A helical minibinder against transcription elongation factor GreB

A loop arginine is the only basic residue in this site on GreB, a transcription elongation factor from Pseudomonadota. The rest is a patch of strands and loops carrying several glutamates, small polar residues and nonpolar side chains.

Target sequence: MGRYRAPRPKGTPLITAAGEARLRAELDRLWRQERPVVALAVQDAAKNGDRSENGDYIYGKKRLREIDSRVRFISKRLEVLQVVREPPTDRTRIFFGATVEVEDQHAVSRTIRILGPDEFESSRGEVSIDAPIARALLGKSVGDCVNLESPGGLRELEVLAVSYLPTTPDTQAEKTPDETKPGED

Starting binder, 64 residues: QSFYLTEEQKLAIEEYRNNSKLRAKKAIEKLKESGDPKEKEELIQKFYQKEERLFQKLKEFLNQ

The two are predicted to dock like this:
Amino acid sequence: MGRYRAPRPKGTPLITAAGEARLRAELDRLWRQERPVVALAVQDAAKNGDRSENGDYIYGKKRLREIDSRVRFISKRLEVLQVVREPPTDRTRIFFGATVEVEDQHAVSRTIRILGPDEFESSRGEVSIDAPIARALLGKSVGDCVNLESPGGLRELEVLAVSYLPTTPDTQAEKTPDETKPGED
Amino acid sequence: QSFYLTEEQKLAIEEYRNNSKLRAKKAIEKLKESGDPKEKEELIQKFYQKEERLFQKLKEFLNQ
């Protein structure tokens, strides 16, 4: 009677080769490097006799649970993740892995890269494919416009460029007069 | 070897050309819809400014 299955892991199961490599490196670091050290520290603290009141024992046990939980999570994600290694045939349309330049109604340009939820870093201009801006842009091409609701109001975005080549550094070519980044990374 | 390009460089140039073509098509459509000479001049200036900026990005990529 096993019709009921565990829910699929959250997030679209797409990742880049670099993202997969980072997850595997984290898994290896947690399992082969950190866990043995923490386990030994817990064992040594247990030899001191009073486990319920020993801070090193309590913190060590907590850290072991955190490591085991994270290792299990990463392992399960890696079972379902599909590594996207090639750009799409139509490189003028926005799909997974696209670097997209958009311009808003105030003529302000932004460049984002659409990546998987398990790998993106906001500080590198990356957004999850599951994010509202990415969902609005998917399937669009240069010249298309989208509307996006945000806390600051409705944003009207026009697609200026789509690329599937490796990330181009954009910080040294131009200095913006105001680089205020409240809560943005 | 004055014309030696890597495959990655060839793809970058192709992507740039395809994107530029689509931007130009959109700019022409906007110009046809405009009836105001001042608006047309602004559209043309903005178009060339964007094209110059995006061409500089391509040049930076090719020099990596």

The structures here are computed rather than measured, so read every outcome and effect on binding as a prediction.

At the start, the binder's first helix lays E8, E15, N18, N19, L22, R23 and K30 along the site, with E15 meeting that arginine, the target's R91. Its second helix contributes K50, R53, K57 and F61. Each step makes one substitution in the template, meaning the best design so far, and is compared with it.

Step 1. E15V, in the first helix, ranks far worse than the starting design. The glutamate forms a salt bridge with target R91, hydrogen bonds to S163 and the backbone of Y164, and rests against R91, S163 and L165. Valine still touches S163 and L165 but can make none of the polar links. The binder also shifts, gaining salt bridges from its K26 and K50 to target D144 and E158 while losing the one from its R53 to target E101. The new pairs apparently cannot make up for what is lost, and E15 stays.

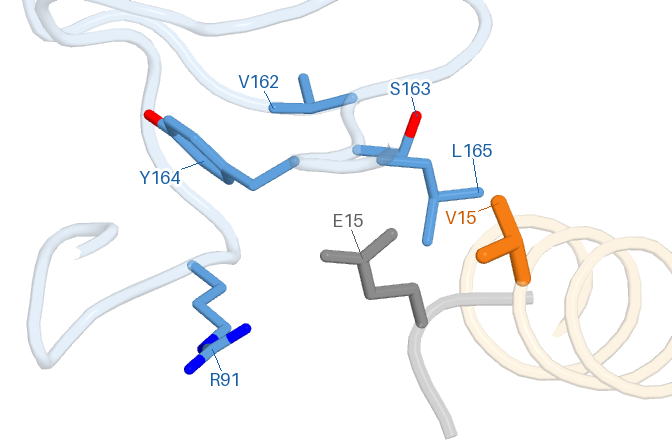
E15V beside target R91, S163, Y164 and L165, with the old side chain in gray, the new one in orange and target residues in blue. Each close-up shows one of several predicted models, with close polar atoms joined by dashes; the text counts only contacts that most of the models share.

Step 2. With N19V, one turn further along, the design ranks far worse. The asparagine lies against target V142 and hydrogen bonds to the backbone of V162. The variant cannot be placed on the target with confidence, so there are no new contacts to compare. Valine has no amide to offer the backbone, which is a likely cause.

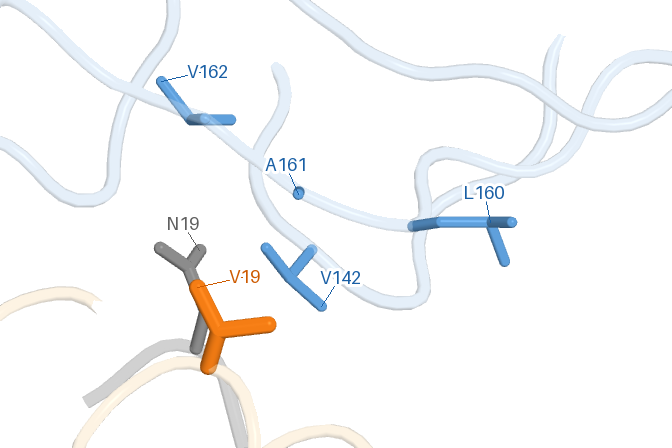
N19V, laid onto the template's pose, with target V142, L160, A161 and V162.

Step 3. E8D ranks better and becomes the template. Near the start of the first helix, the glutamate leans on target P166, whereas aspartate only grazes L165 and P166. The charge is the same and the side chain is one carbon shorter. Nothing in the contacts explains the gain, though it suggests that close packing on this proline is dispensable.

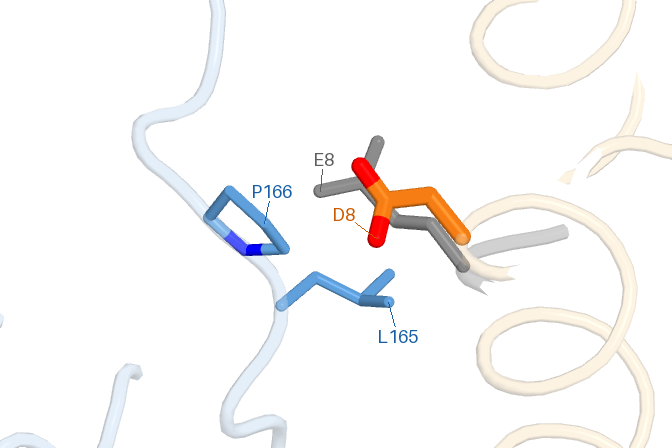
E8D next to target L165 and P166.

Step 4. N19F ranks far worse than the new template. Here the asparagine sits against target V142 and A161 and keeps its hydrogen bond to the V162 backbone, while the phenylalanine variant has no reliable placement. A ring could be too bulky, but the much smaller valine fares badly too. The simplest inference covering both is that this position needs its hydrogen bond, despite the nonpolar neighbors.

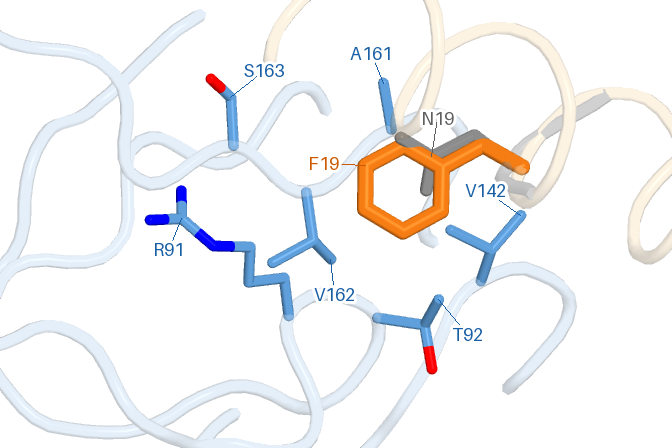
N19F, superimposed on the template's pose, among target residues including T92, V142, A161 and V162.

Step 5. L22I, in the first helix, comes out ranking far worse. Both isomers contact target T92 and V142, but with isoleucine the binder moves and its R23 no longer packs against target L160. Isoleucine branches closer to the backbone, so it may be unable to meet the same partners without displacing the helix. The template keeps leucine.

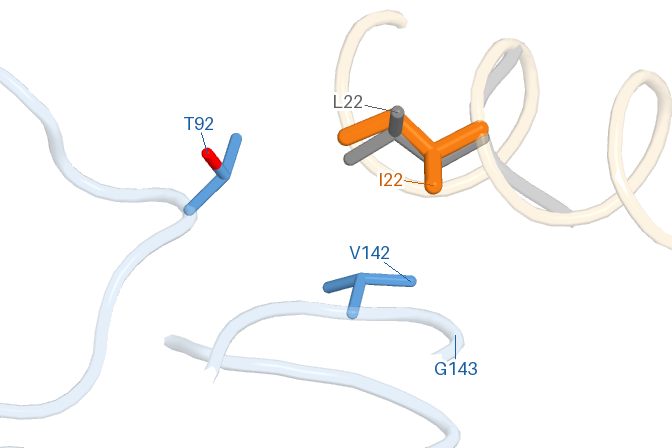
L22I near target T92, V142 and G143, with the old binder laid onto the new pose.

Step 6. The substitution A12M ranks far worse. This first-helix alanine just brushes target L165. Methionine makes fuller contact with it, and binder K50 picks up a salt bridge to target E158. Both changes look favorable, so the contacts do not account for the result. More contact need not mean better predicted binding.

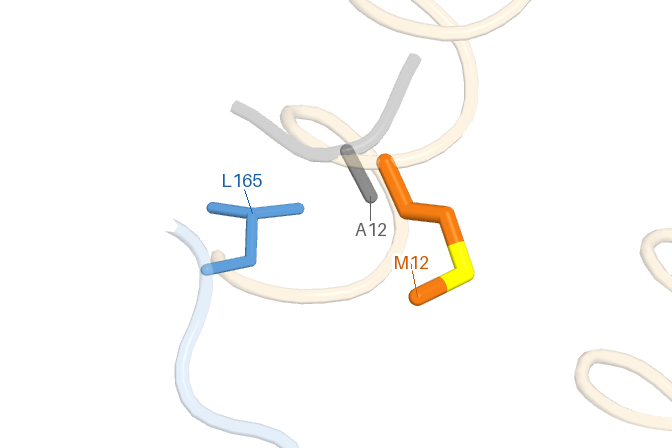
A12M beside target L165.

Step 7. In the second helix, F61D ranks far worse. The phenylalanine ring lies against target L165, a typical hydrophobic pairing, and with aspartate no dependable complex emerges. A short, charged side chain covers a leucine poorly and is costly to strip of water, which probably explains the drop.

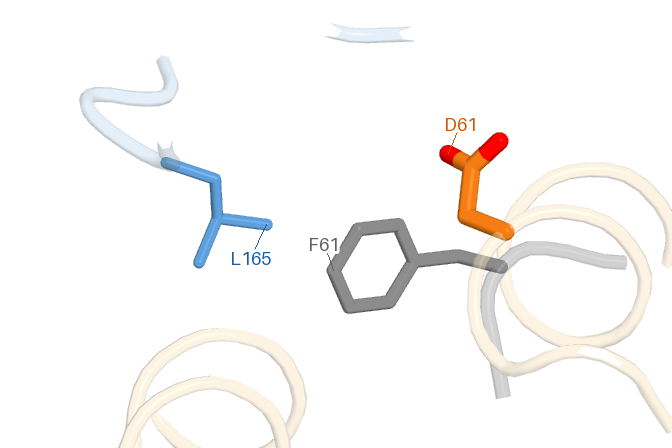
F61D, laid onto the template's pose, with target L165.

Step 8. L22Q ranks far worse than the template. Leucine touches both T92 and V142 on the target, but glutamine keeps only V142, and binder E15 loses its packing against target R91. A polar amide is presumably a poor substitute on this patch. Taken with L22I, the result suggests that both leucine's shape and its nonpolar character matter.

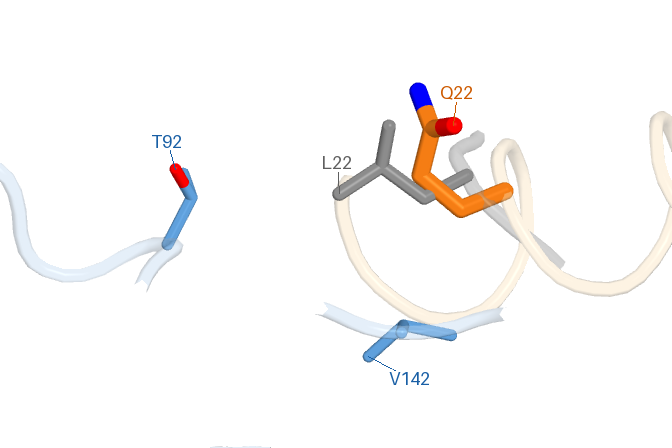
L22Q with target T92 and V142.

Step 9. E15A ranks worse. Alanine gives up the salt bridge to target R91 and both hydrogen bonds, and it scarcely reaches target V162 and S163. Binder L11 also loses contact with R91. The penalty is smaller than the one for valine, so the missing polar links may be only part of valine's problem, with its branched shape or weaker helix preference adding to the cost.

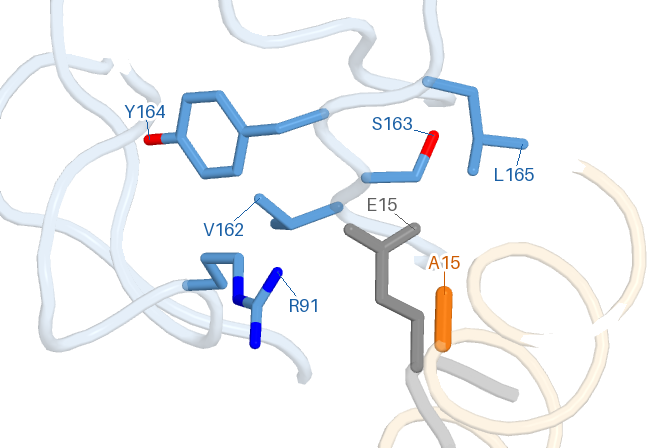
E15A with target R91, V162, S163, Y164 and L165.

Step 10. Reversing the charge with E15R gives a design that ranks far worse. Its position on the target is too uncertain to read contacts from. In the template's pose, a long positive side chain would stand where glutamate pairs with target R91, so repulsion and crowding are plausible. All three replacements point to the value of the carboxylate, and the template still carries only E8D.

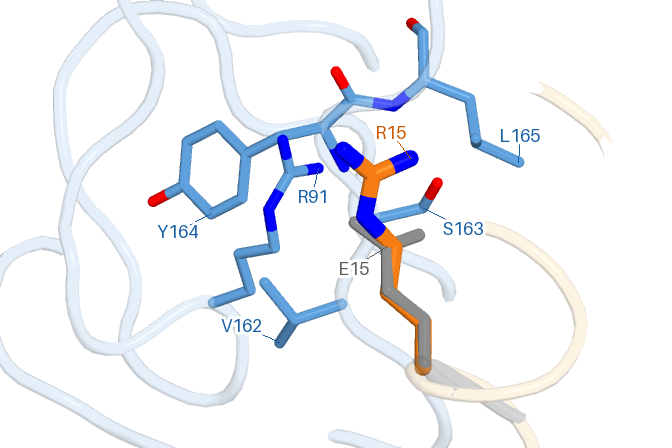
E15R, overlaid on the template's pose, with target R91, S163, Y164 and L165.

Step 11. L54F, in the second helix, ranks better. Leucine hardly reaches target E101 and L160, while phenylalanine settles against both and against A161. The larger ring seems to fill spare room over the strands. The first helix's contacts also adjust: binder N18 and K26 gain packing on target T92 and E158, while binder E15, L22 and R23 lose packing on target R91, T92 and L160, respectively. The template is now E8D/L54F.

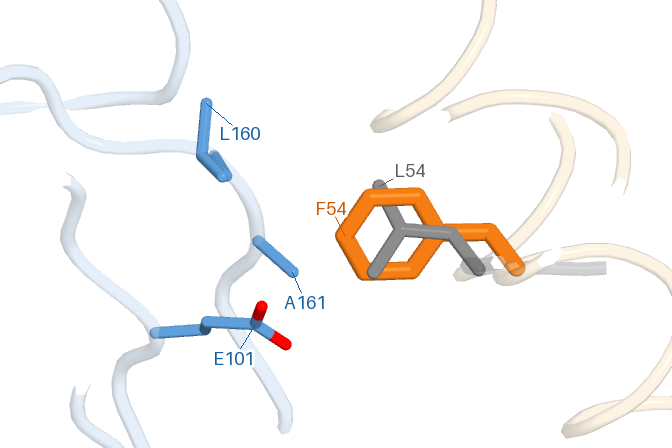
L54F with target E101, L160 and A161.

Step 12. E14D ranks about the same as the template. Although it is next to E15 in the binder's first helix, neither glutamate nor aspartate makes a lasting contact with the target here. Shortening the side chain probably leaves the interface alone, and the substitution is not carried forward.

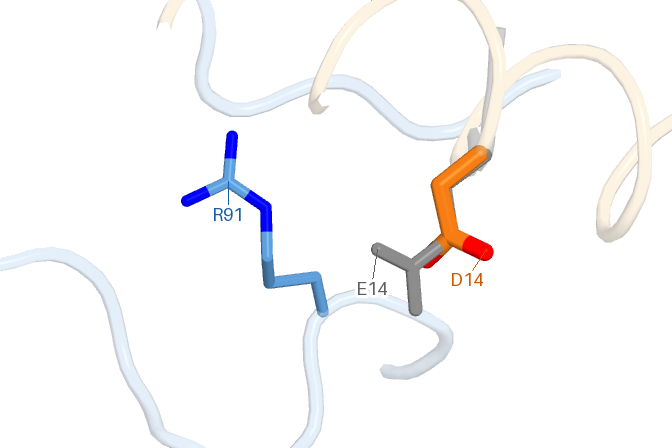
E14D with target R91.

Step 13. K50L, in the second helix, leaves the ranking essentially unchanged. The lysine's salt bridge to target E103 gives way to leucine packing against target L160. Meanwhile binder K46 takes over the pairing with E103, and binder K26 gains a hydrogen bond to the backbone of target G143. These gains may offset the loss. The template retains K50.

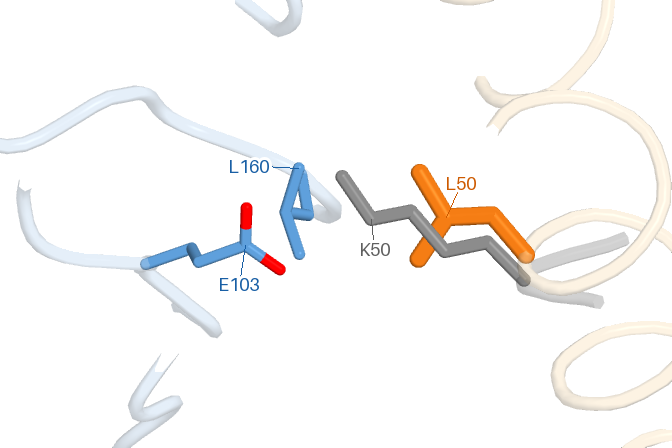
K50L with target E103 and L160.

Step 14. K30R ranks roughly level with the template. At this first-helix position, lysine and arginine each form a salt bridge with target E158, although with arginine the binder's K26 stops packing against that glutamate. Either positive side chain appears to serve, and K30 stays.

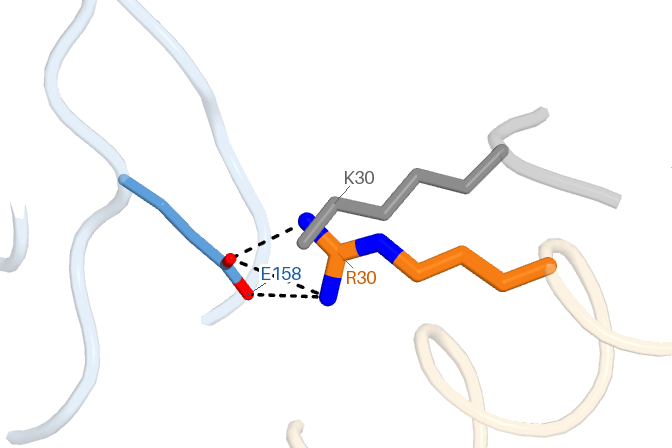
K30R beside target E158.

Step 15. With E52K, the design ranks much as before. This second-helix position has no consistent contact with the target as either glutamate or lysine. That is probably why a charge reversal is tolerated here when it is so costly at binder position 15. The substitution is not kept.

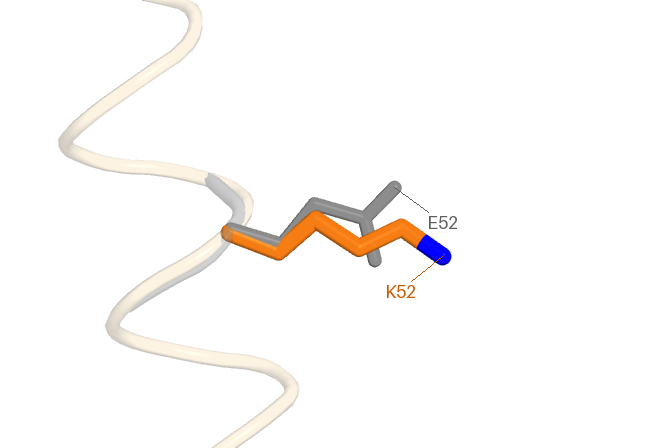
E52K, with the old binder laid onto the new pose and no target residue near enough to draw.

The best design overall is E8D/L54F, which ranks far better than the start and has a confidently predicted interface.

Final binder: QSFYLTEDQKLAIEEYRNNSKLRAKKAIEKLKESGDPKEKEELIQKFYQKEERFFQKLKEFLNQ

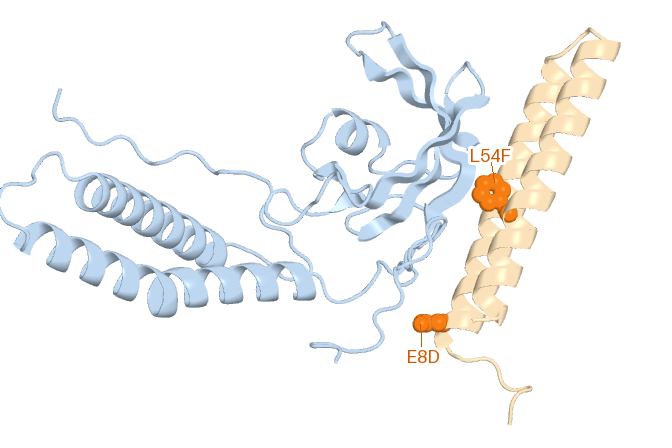
The whole final complex, with the target in pale blue, the binder in pale orange and the E8D/L54F side chains as orange spheres.

For this site on GreB, the predictions favor two polar anchors on the binder's first helix. One is a glutamate at 15, pairing with target R91 and hydrogen bonding to S163 and the Y164 backbone. The other is an asparagine at 19, reaching the backbone of target V162. Around them, the models prefer nonpolar side chains of particular shapes: leucine at 22 against target V142, phenylalanine at 54 over target E101, L160 and A161, and phenylalanine at 61 against target L165. Aspartate is preferred to glutamate at binder position 8, for no clear structural reason.

The best model also meets the target's glutamates with positive charge, placing binder K30 at E158, K50 at E103, and R53 and K57 at E101. There is some latitude here, since arginine serves at 30 and leucine at 50, where another lysine takes over the salt bridge. The predictions argue against removing or reversing the charge at binder position 15, making 19 hydrophobic, putting isoleucine or glutamine at 22, enlarging 12 to methionine, or placing an acid at 61.